Student: The target is the damage-inducible protein DinB from Bacteroidota: MSIKDGFLVEMERETNSTRRILDRLKDEDLSFRPHEKSMSLGALAGHVVELHNWVSDALTKNDFNLATDYKPFRPSTVAELKEALDSGYKKNEQTLDAFPEEEWFNQWTMRVDSYVIGEMPKIAALRYVINNHLIHHRGQLTVYLRLLDIPVPGLYGPSADEQK

The starting design is a 70-residue minibinder: RSRLEERVRRIFERVRRANGDDGGSEDDLAALYNFLKRFANDSDDDDDTDYDLDVLADIIITAARFHPRR

Predicted structure:
């Protein structure tokens, strides 16, 4: 069993969970903000999807310069969110399948030009900067759904909204 | 207007604090601040500007937990 095998299983399951959230959304929901200090639903969902896609867009480099390498994902429709998630998953699967075991311990640097933000092995970047981070934000999305009275899908088991 | 500039300043200081008081040369810190301002100003829409800055701040602060030790 290799490191990538665990992450491939996790990535498939977490992508499916994110898709279940996106399936509950309508375009009109994307502008909702629960508070002036909170992201809009559209921004938060877009951020979740772009974090999923960093597996291919960011971890394939040893150096991720936000000034040149980060392209904000600015979806205006739920269809764009779903398409980005699904096309990104296909690319991410190929990316992780191609990772040799030693790649996981290569240094990954996030910076803004000469300013270093953080440095860590790629395994830590995938665990924390990508997976833990997107899952945290996806948990926030379930509260947004509750505030809009949208049924919450089961993610790690049935939700209160799921009828048997 | 002044809320956007204050938000940029607040985010810059949070990042600088997360990386330690000497998180780079004066030129490096100026580059970070100017990038945050430029990133915010490159948006064509005021709503897009707030969205991009919030997301960028989240990205930077998350990765700053892995700032190299001095």
């Amino acid at each position: 069993m290799s490191i990538k095998d665990g992450f491939l299983v996790e990535m498939e399951r977490e992508t499916n969970s994110t898709r279940r959230i996106l399936d509950r959304l309508k375009d009109e929901d994307l502008s909702f903000r629960p508070h002036e200090k909170s992201m809009s639903l559209g921004a938060l969902a877009g951020h979740v999807v772009e974090l999923h896609n960093w597996v291919s867009d960011a971890l394939t480099k040893n150096d991720f310069n936000l000034a040149t390498d980060y392209k904000p994902f600015r979806p205006s429709t739920v269809a764009e969110l779903k398409e980005a998630l699904d096309s990104g998953y296909k690319k991410n699967e190929q990316t992780l399948d191609a990772f040799p075991e030693e790649e996981w311990f290569n240094q990954w640097t996030m910076r803004v030009d000469s300013y270093v933000i953080g440095e860590m092995p790629k395994i830590a970047a995938l665990r924390y900067v990508i997976n833990n981070h997107l899952i945290h934000h996806r948990g926030q999305l379930t509260v947004y759904l509750r505030l809009l009275d949208i049924p919450v899908p089961g993610l790690y088991g049935p939700s209160a909204d799921e009828q048997k | 207007r002044s809320r956007l500039e204050e938000r940029v300043r607040r985010i810059f200081e949070r990042v600088r604090r997360a990386n330690g008081d000497d998180g780079g040369s004066e030129d490096d810190l100026a580059a970070l601040y100017n990038f945050l301002k430029r990133f915010a100003n490159d948006s064509d829409d005021d709503d897009d500007t707030d969205y991009d800055l919030d997301v960028l701040a989240d990205i930077i602060i998350t990765a700053a937990r892995f700032h190299p030790r001095r």

Where do they meet?

Tutor: Binder helix 3 lies against the target's His47, His133, His137 and nearby hydrophobic side chains. Helices 1 and 2 and the tail gather around the target strand bearing Tyr115, and helix 2 also reaches the target loop from Leu66 to Arg74. All structures and outcomes here are model predictions, untested by experiment.

Student: What happens with Y51D and R70Q?

Tutor: They give a large predicted gain and become the parent sequence, the baseline for further substitutions. Binder Tyr51 rests on target Ala43 and hydrogen-bonds to the Phe73 backbone. Asp51 keeps Ala43 but instead forms a salt bridge with target Arg33 and a hydrogen bond with Ser40. Neither residue at binder position 70 makes a lasting contact, so the new charge pair is the likelier cause.

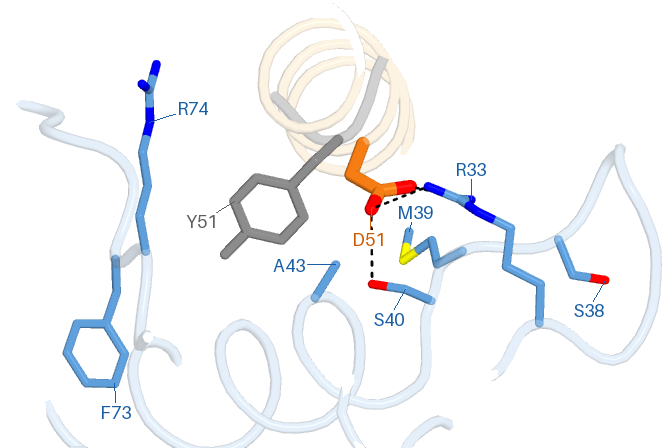
Y51D near target Arg33, Ser40 and Ala43, with the old side chain gray, the new one orange and target residues blue. Each close-up shows one of several predicted models, with close polar atoms joined by dashes; the text follows the consensus of the predictions, so the two can differ.

Student: And D28A with I59M?

Tutor: That design is predicted to bind more weakly, so the parent stays. Binder Ala28 still touches target Ser114 and Tyr115, but loses the aspartate's hydrogen bond to Ser114. Met59 keeps target His47, Trp54 and Tyr70 while losing Leu66 and Met110. Branched isoleucine may fill this hydrophobic hollow better, though either substitution could be responsible.

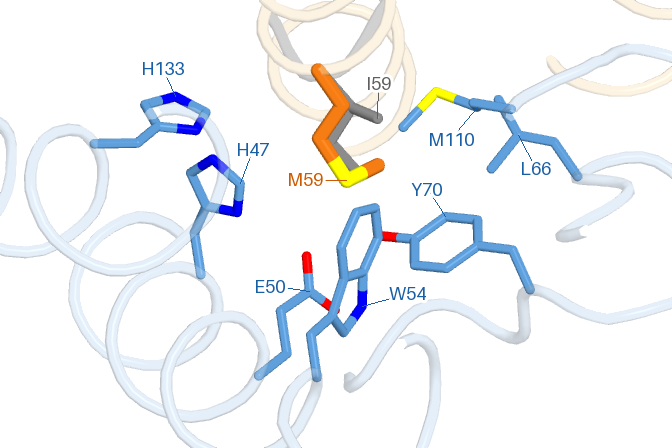
I59M among target His47, Trp54, Leu66, Tyr70 and Met110.

Student: Suppose D28A comes with N19T and R65D.

Tutor: The prediction hardly moves, and none is kept. Binder Thr19 retains asparagine's hydrogen bond to target Tyr115 and adds packing against that ring and Ile117. Asp65 loses arginine's hold on target Tyr128, Ala28 again lacks its hydrogen bond, and the binder's tail loses backbone bonds to the target strand. Gains and losses may cancel.

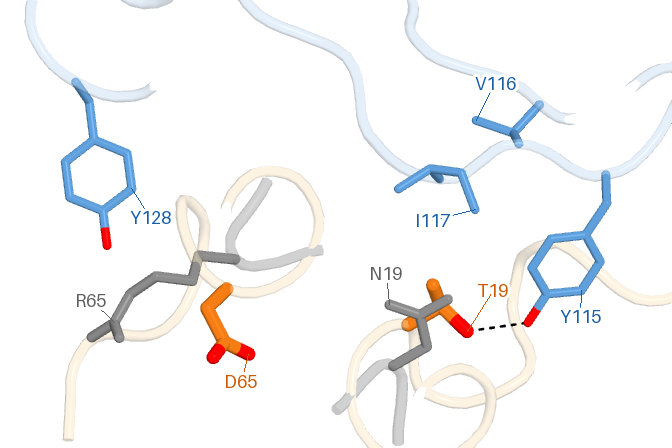
N19T and R65D with target Tyr115, Ile117 and Tyr128.

Student: What about N19T, D27E and D28A?

Tutor: They are predicted to be tolerated, without displacing the parent. Binder Thr19 and Ala28 behave as before, and position 27 only grazes target Ser114 with either acid. Since D28A appears in these neutral designs, suspicion for the earlier loss shifts toward I59M.

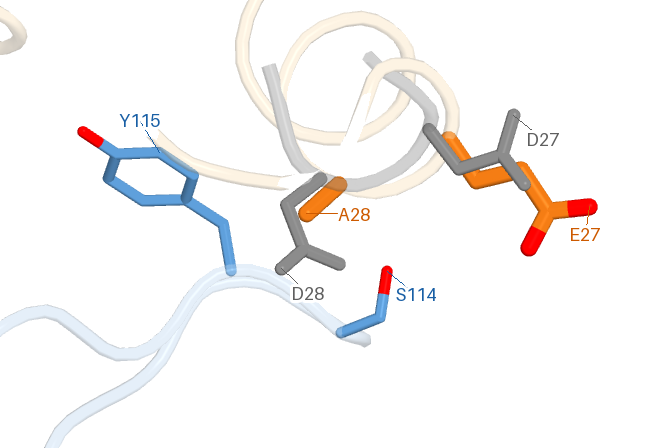
D28A and D27E beside target Ser114 and Tyr115.

Student: How do F35Y, F39Y, D52N and D58R fare?

Tutor: They are computed to be unfavorable and are dropped. Binder Asp58 hydrogen-bonds to target His47, His133 and His137, whereas Arg58 merely leans on His137. A compact carboxylate probably suits these histidines better than a long cation. Asn52 reduces a salt bridge with target Arg74 to a hydrogen bond, Tyr39 loses target Tyr70, and Tyr35 keeps phenylalanine's partners. The blame cannot be divided.

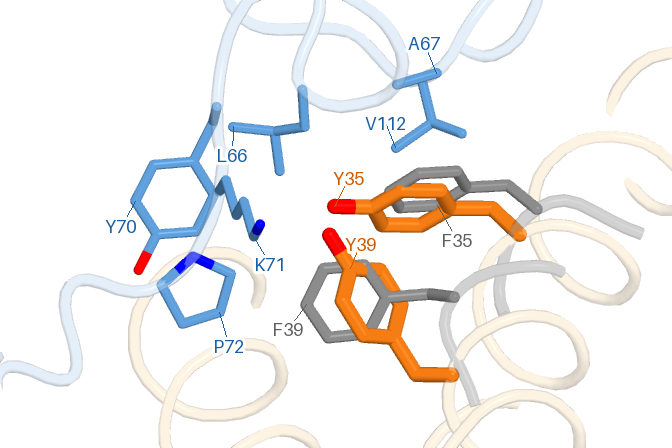
F35Y and F39Y near target Leu66, Ala67, Tyr70, Pro72 and Val112.

Student: And F35Y with D51A and F66Y?

Tutor: This is a predicted loss, leaving the parent unchanged. Binder Ala51 cannot bond to target Arg33 or Ser40, which supports the value of an acid there. Tyr66 adds contact with target Ala124, but the backbone hydrogen bond to Glu119 disappears. Tyr35 still meets target Leu66, Ala67 and Val112.

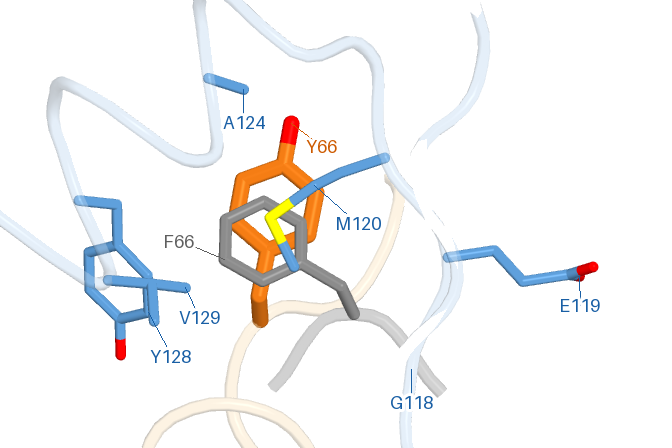
F66Y near target Glu119, Met120, Ala124 and Tyr128.

Student: What do N19E, T62V and F66L do?

Tutor: They bring a large predicted loss and are discarded. Binder Val62 resembles threonine in shape but lacks its hydroxyl, and loses both the hydrogen bond to target His133 and contact with Tyr128. Leu66 still touches target Met120 and Tyr128, without the backbone bond to Glu119. Glu19 keeps the bond to target Tyr115. Removing a polar group beside the histidines is a plausible cost, but it is not isolated.

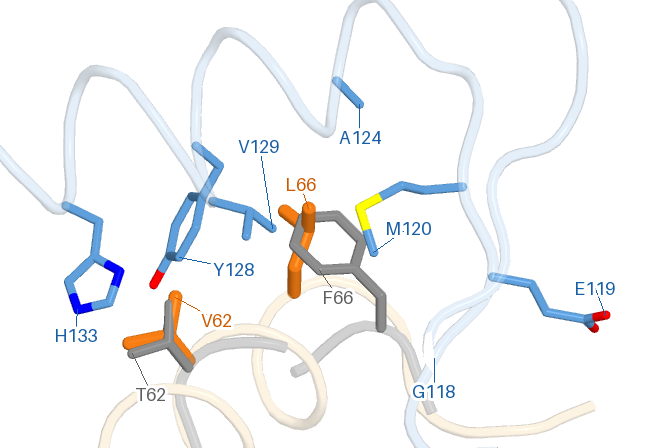
F66L and T62V with target Glu119, Met120, Tyr128 and His133.

Student: How about D28K, F35M, D51K and V55M?

Tutor: The design is predicted to bind much more weakly, so the parent stands. Binder Lys51 loses the bonds to target Arg33 and Ser40 and puts positive charge near that arginine, where repulsion is plausible. Lys28 loses target Ser114. Met35 keeps the same partners, and Met55 touches target Met39 and His47 as valine does, so contacts say little about those substitutions.

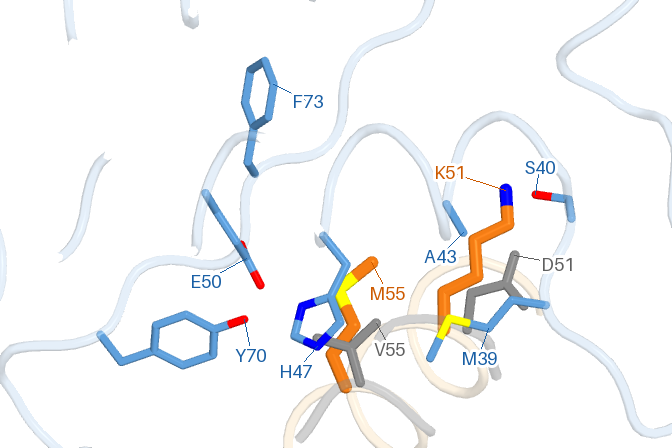
V55M and D51K near target Met39, Ser40, Ala43 and His47.

Student: What follows from D28A, D48Q and A63V?

Tutor: They are predicted to be advantageous, and this design becomes the parent sequence. Binder Ala63 reaches only target Met110, while Val63 also meets Ile117, Gly118 and Val129, apparently filling spare hydrophobic space. Gln48 settles against target Arg74, which the aspartate only brushes, and binder Asp42 gains a salt bridge to it. Ala28 again gives up its hydrogen bond. Valine is an attractive explanation, though it is never tried alone.

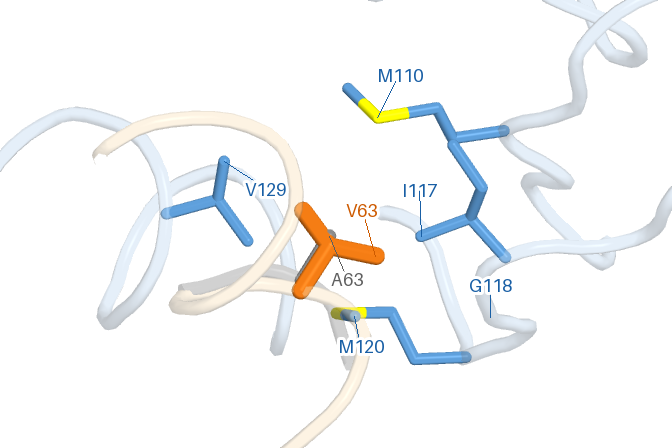
A63V among target Met110, Ile117, Gly118 and Val129.

Student: And D21G, L29F, F35L and P68D?

Tutor: The combination is predicted to be severely damaging and is not kept. Binder Gly21 and Phe29 both lose hold of target Tyr115, removing a hydrogen bond and leucine's packing. Asp68 loses proline's contact with target Met120. Leu35 keeps target Leu66, Ala67 and Val112, though a smaller side chain may cover them less well. No single culprit emerges.

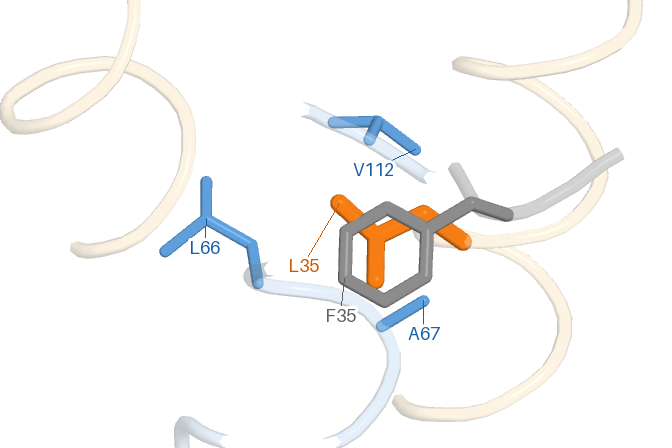
F35L facing target Leu66, Ala67 and Val112.

Student: What about E13L, L29Q and D42G?

Tutor: Predicted binding is about the same, and the parent remains. Binder Gln29 lies against target Tyr115 as leucine does, suggesting that this spot accepts a polar side chain. Gly42 forfeits the salt bridge to target Arg74 at no evident net cost, and position 13 stays off the interface.

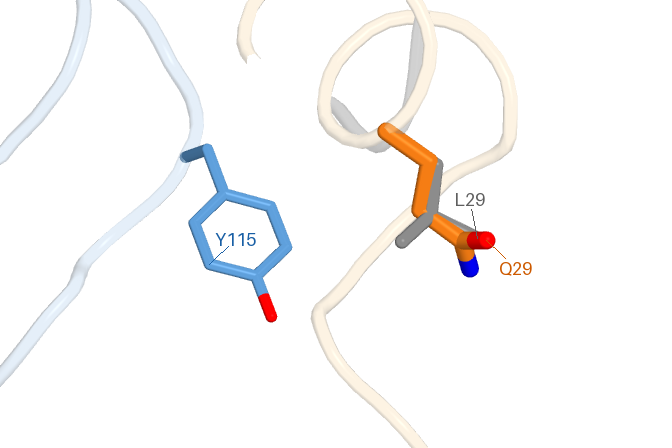
L29Q beside target Tyr115.

Student: How do N19T, F39I, S43A and I60M turn out?

Tutor: This design is predicted to bind more tightly and becomes the parent sequence. Binder Thr19 keeps its bond to target Tyr115, trading asparagine's bonds to the Val116 and Ile117 backbone for packing on Tyr115 and Ile117. Ile39 keeps target Pro72 but loses Tyr70, Met60 meets target Leu66 and Ile117 as isoleucine does, and Ala43 skims target Arg74. Binder Arg38 gains a bond to the target's Ala67 backbone. Earlier designs with N19T are neutral, so the source of the gain is unclear.

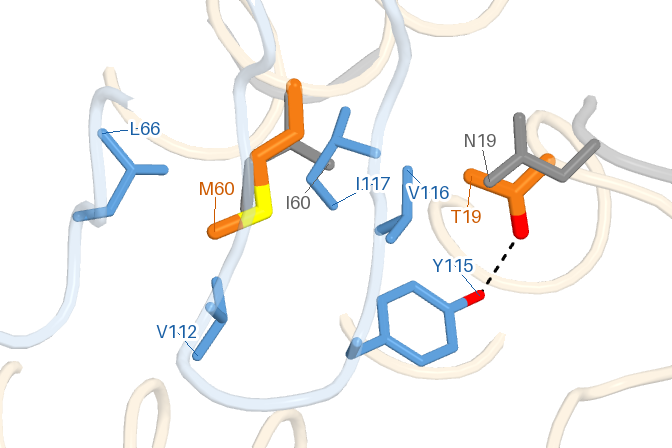
N19T and I60M with target Leu66, Tyr115 and Ile117.

Student: And R10E, T19S, D27E and F66V?

Tutor: There is no appreciable predicted change, so none is adopted. Binder Ser19 keeps the hydrogen bond to target Tyr115 but loses threonine's packing. Val66 loses target Ala124 while retaining Met120 and Tyr128, so a ring seems unnecessary here. Positions 10 and 27 have little or no contact either way.

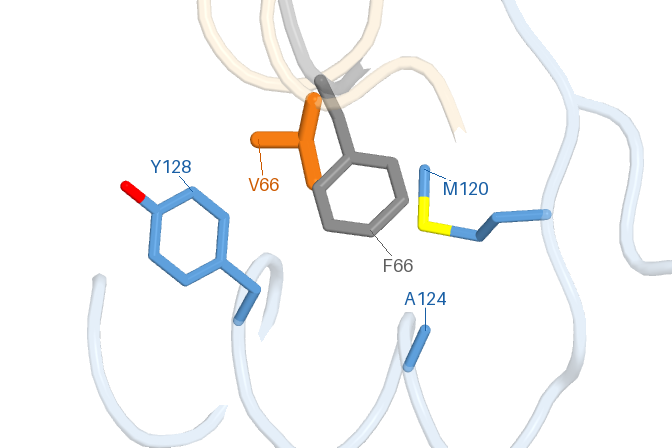
F66V near target Met120, Ala124 and Tyr128.

Student: What if F66V comes with D21G and D42G?

Tutor: These are also predicted to be tolerated, and the parent is retained. Binder Val66 again gives up target Ala124. In this parent, Asp21 already lacks a stable contact and Asp42 only skirts target Arg74, so glycine removes little. Gly42 even bonds to that arginine through its backbone.

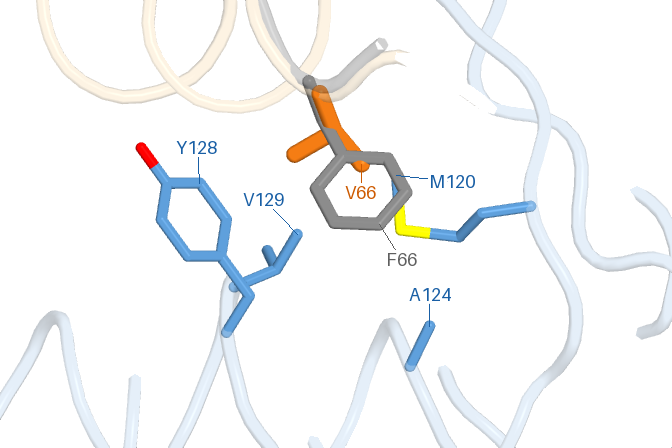
F66V with target Met120, Ala124, Tyr128 and Val129.

Student: What do G24A and K37L do?

Tutor: They are computed to be neutral and are left out. Binder Ala24 adds a methyl against target Tyr115, which glycine does not engage, while position 37 has no lasting contact with either side chain. An extra contact need not improve the prediction.

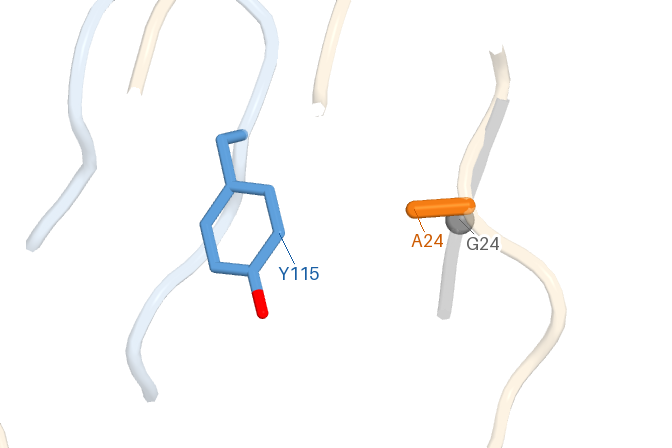
G24A beside target Tyr115.

Student: And N34S with P68A?

Tutor: The prediction is essentially level, so the parent stays. Binder position 34 is off the interface before and after, and Ala68 loses only proline's faint touch on target Glu119.

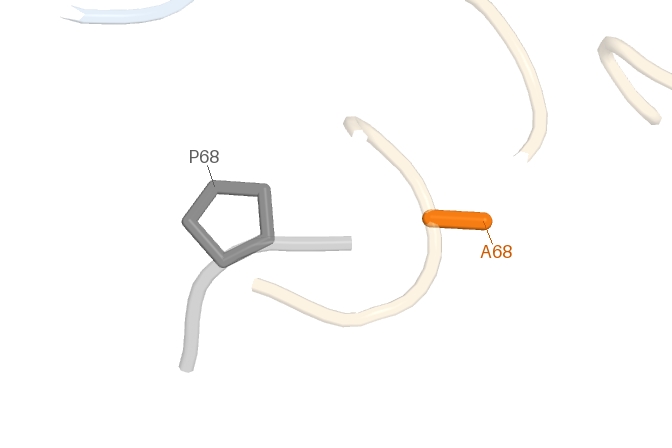
P68A with the old binder overlaid on the new pose and no target residue close enough to draw.

Student: Which design is best overall?

Tutor: The one carrying N19T, D28A, F39I, S43A, D48Q, Y51D, I60M, A63V and R70Q, a large predicted gain over the start with a confidently modelled interface: RSRLEERVRRIFERVRRATGDDGGSEDALAALYNFLKRIANDADDDDQTDDDLDVLADIMITVARFHPRQ

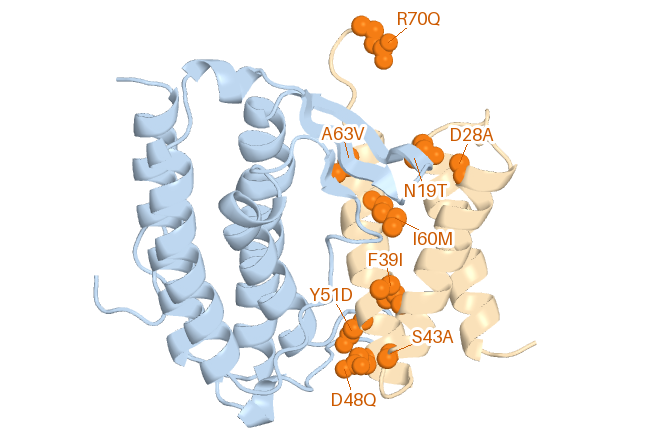
The final complex, with the target pale blue, the binder pale orange and side chains that differ from the start as orange spheres.

Student: So what does this target want from a binder?

Tutor: The predictions favor a helix that combines acids with close hydrophobic packing. Binder Asp51 pairs with target Arg33 and Ser40, Asp52 with target Arg74, and Asp58 with the target histidines, with binder Thr62 alongside His133. Binder Ile59 and Val63 fill the hydrophobic surface around target Met110, flanked by binder Val55 and Met60. Binder Phe35 covers target Leu66, Ala67 and Val112, a small hydrogen-bonding residue at position 19 suits target Tyr115, and phenylalanine or valine at position 66 meets target Met120 and Tyr128.

The predictions argue against removing or reversing the charge at binder positions 51 and 58, methionine at 59, losing the hydroxyl at 62, and replacing Phe35. Each warning comes from designs with several substitutions, so it remains an inference about which side chain is responsible.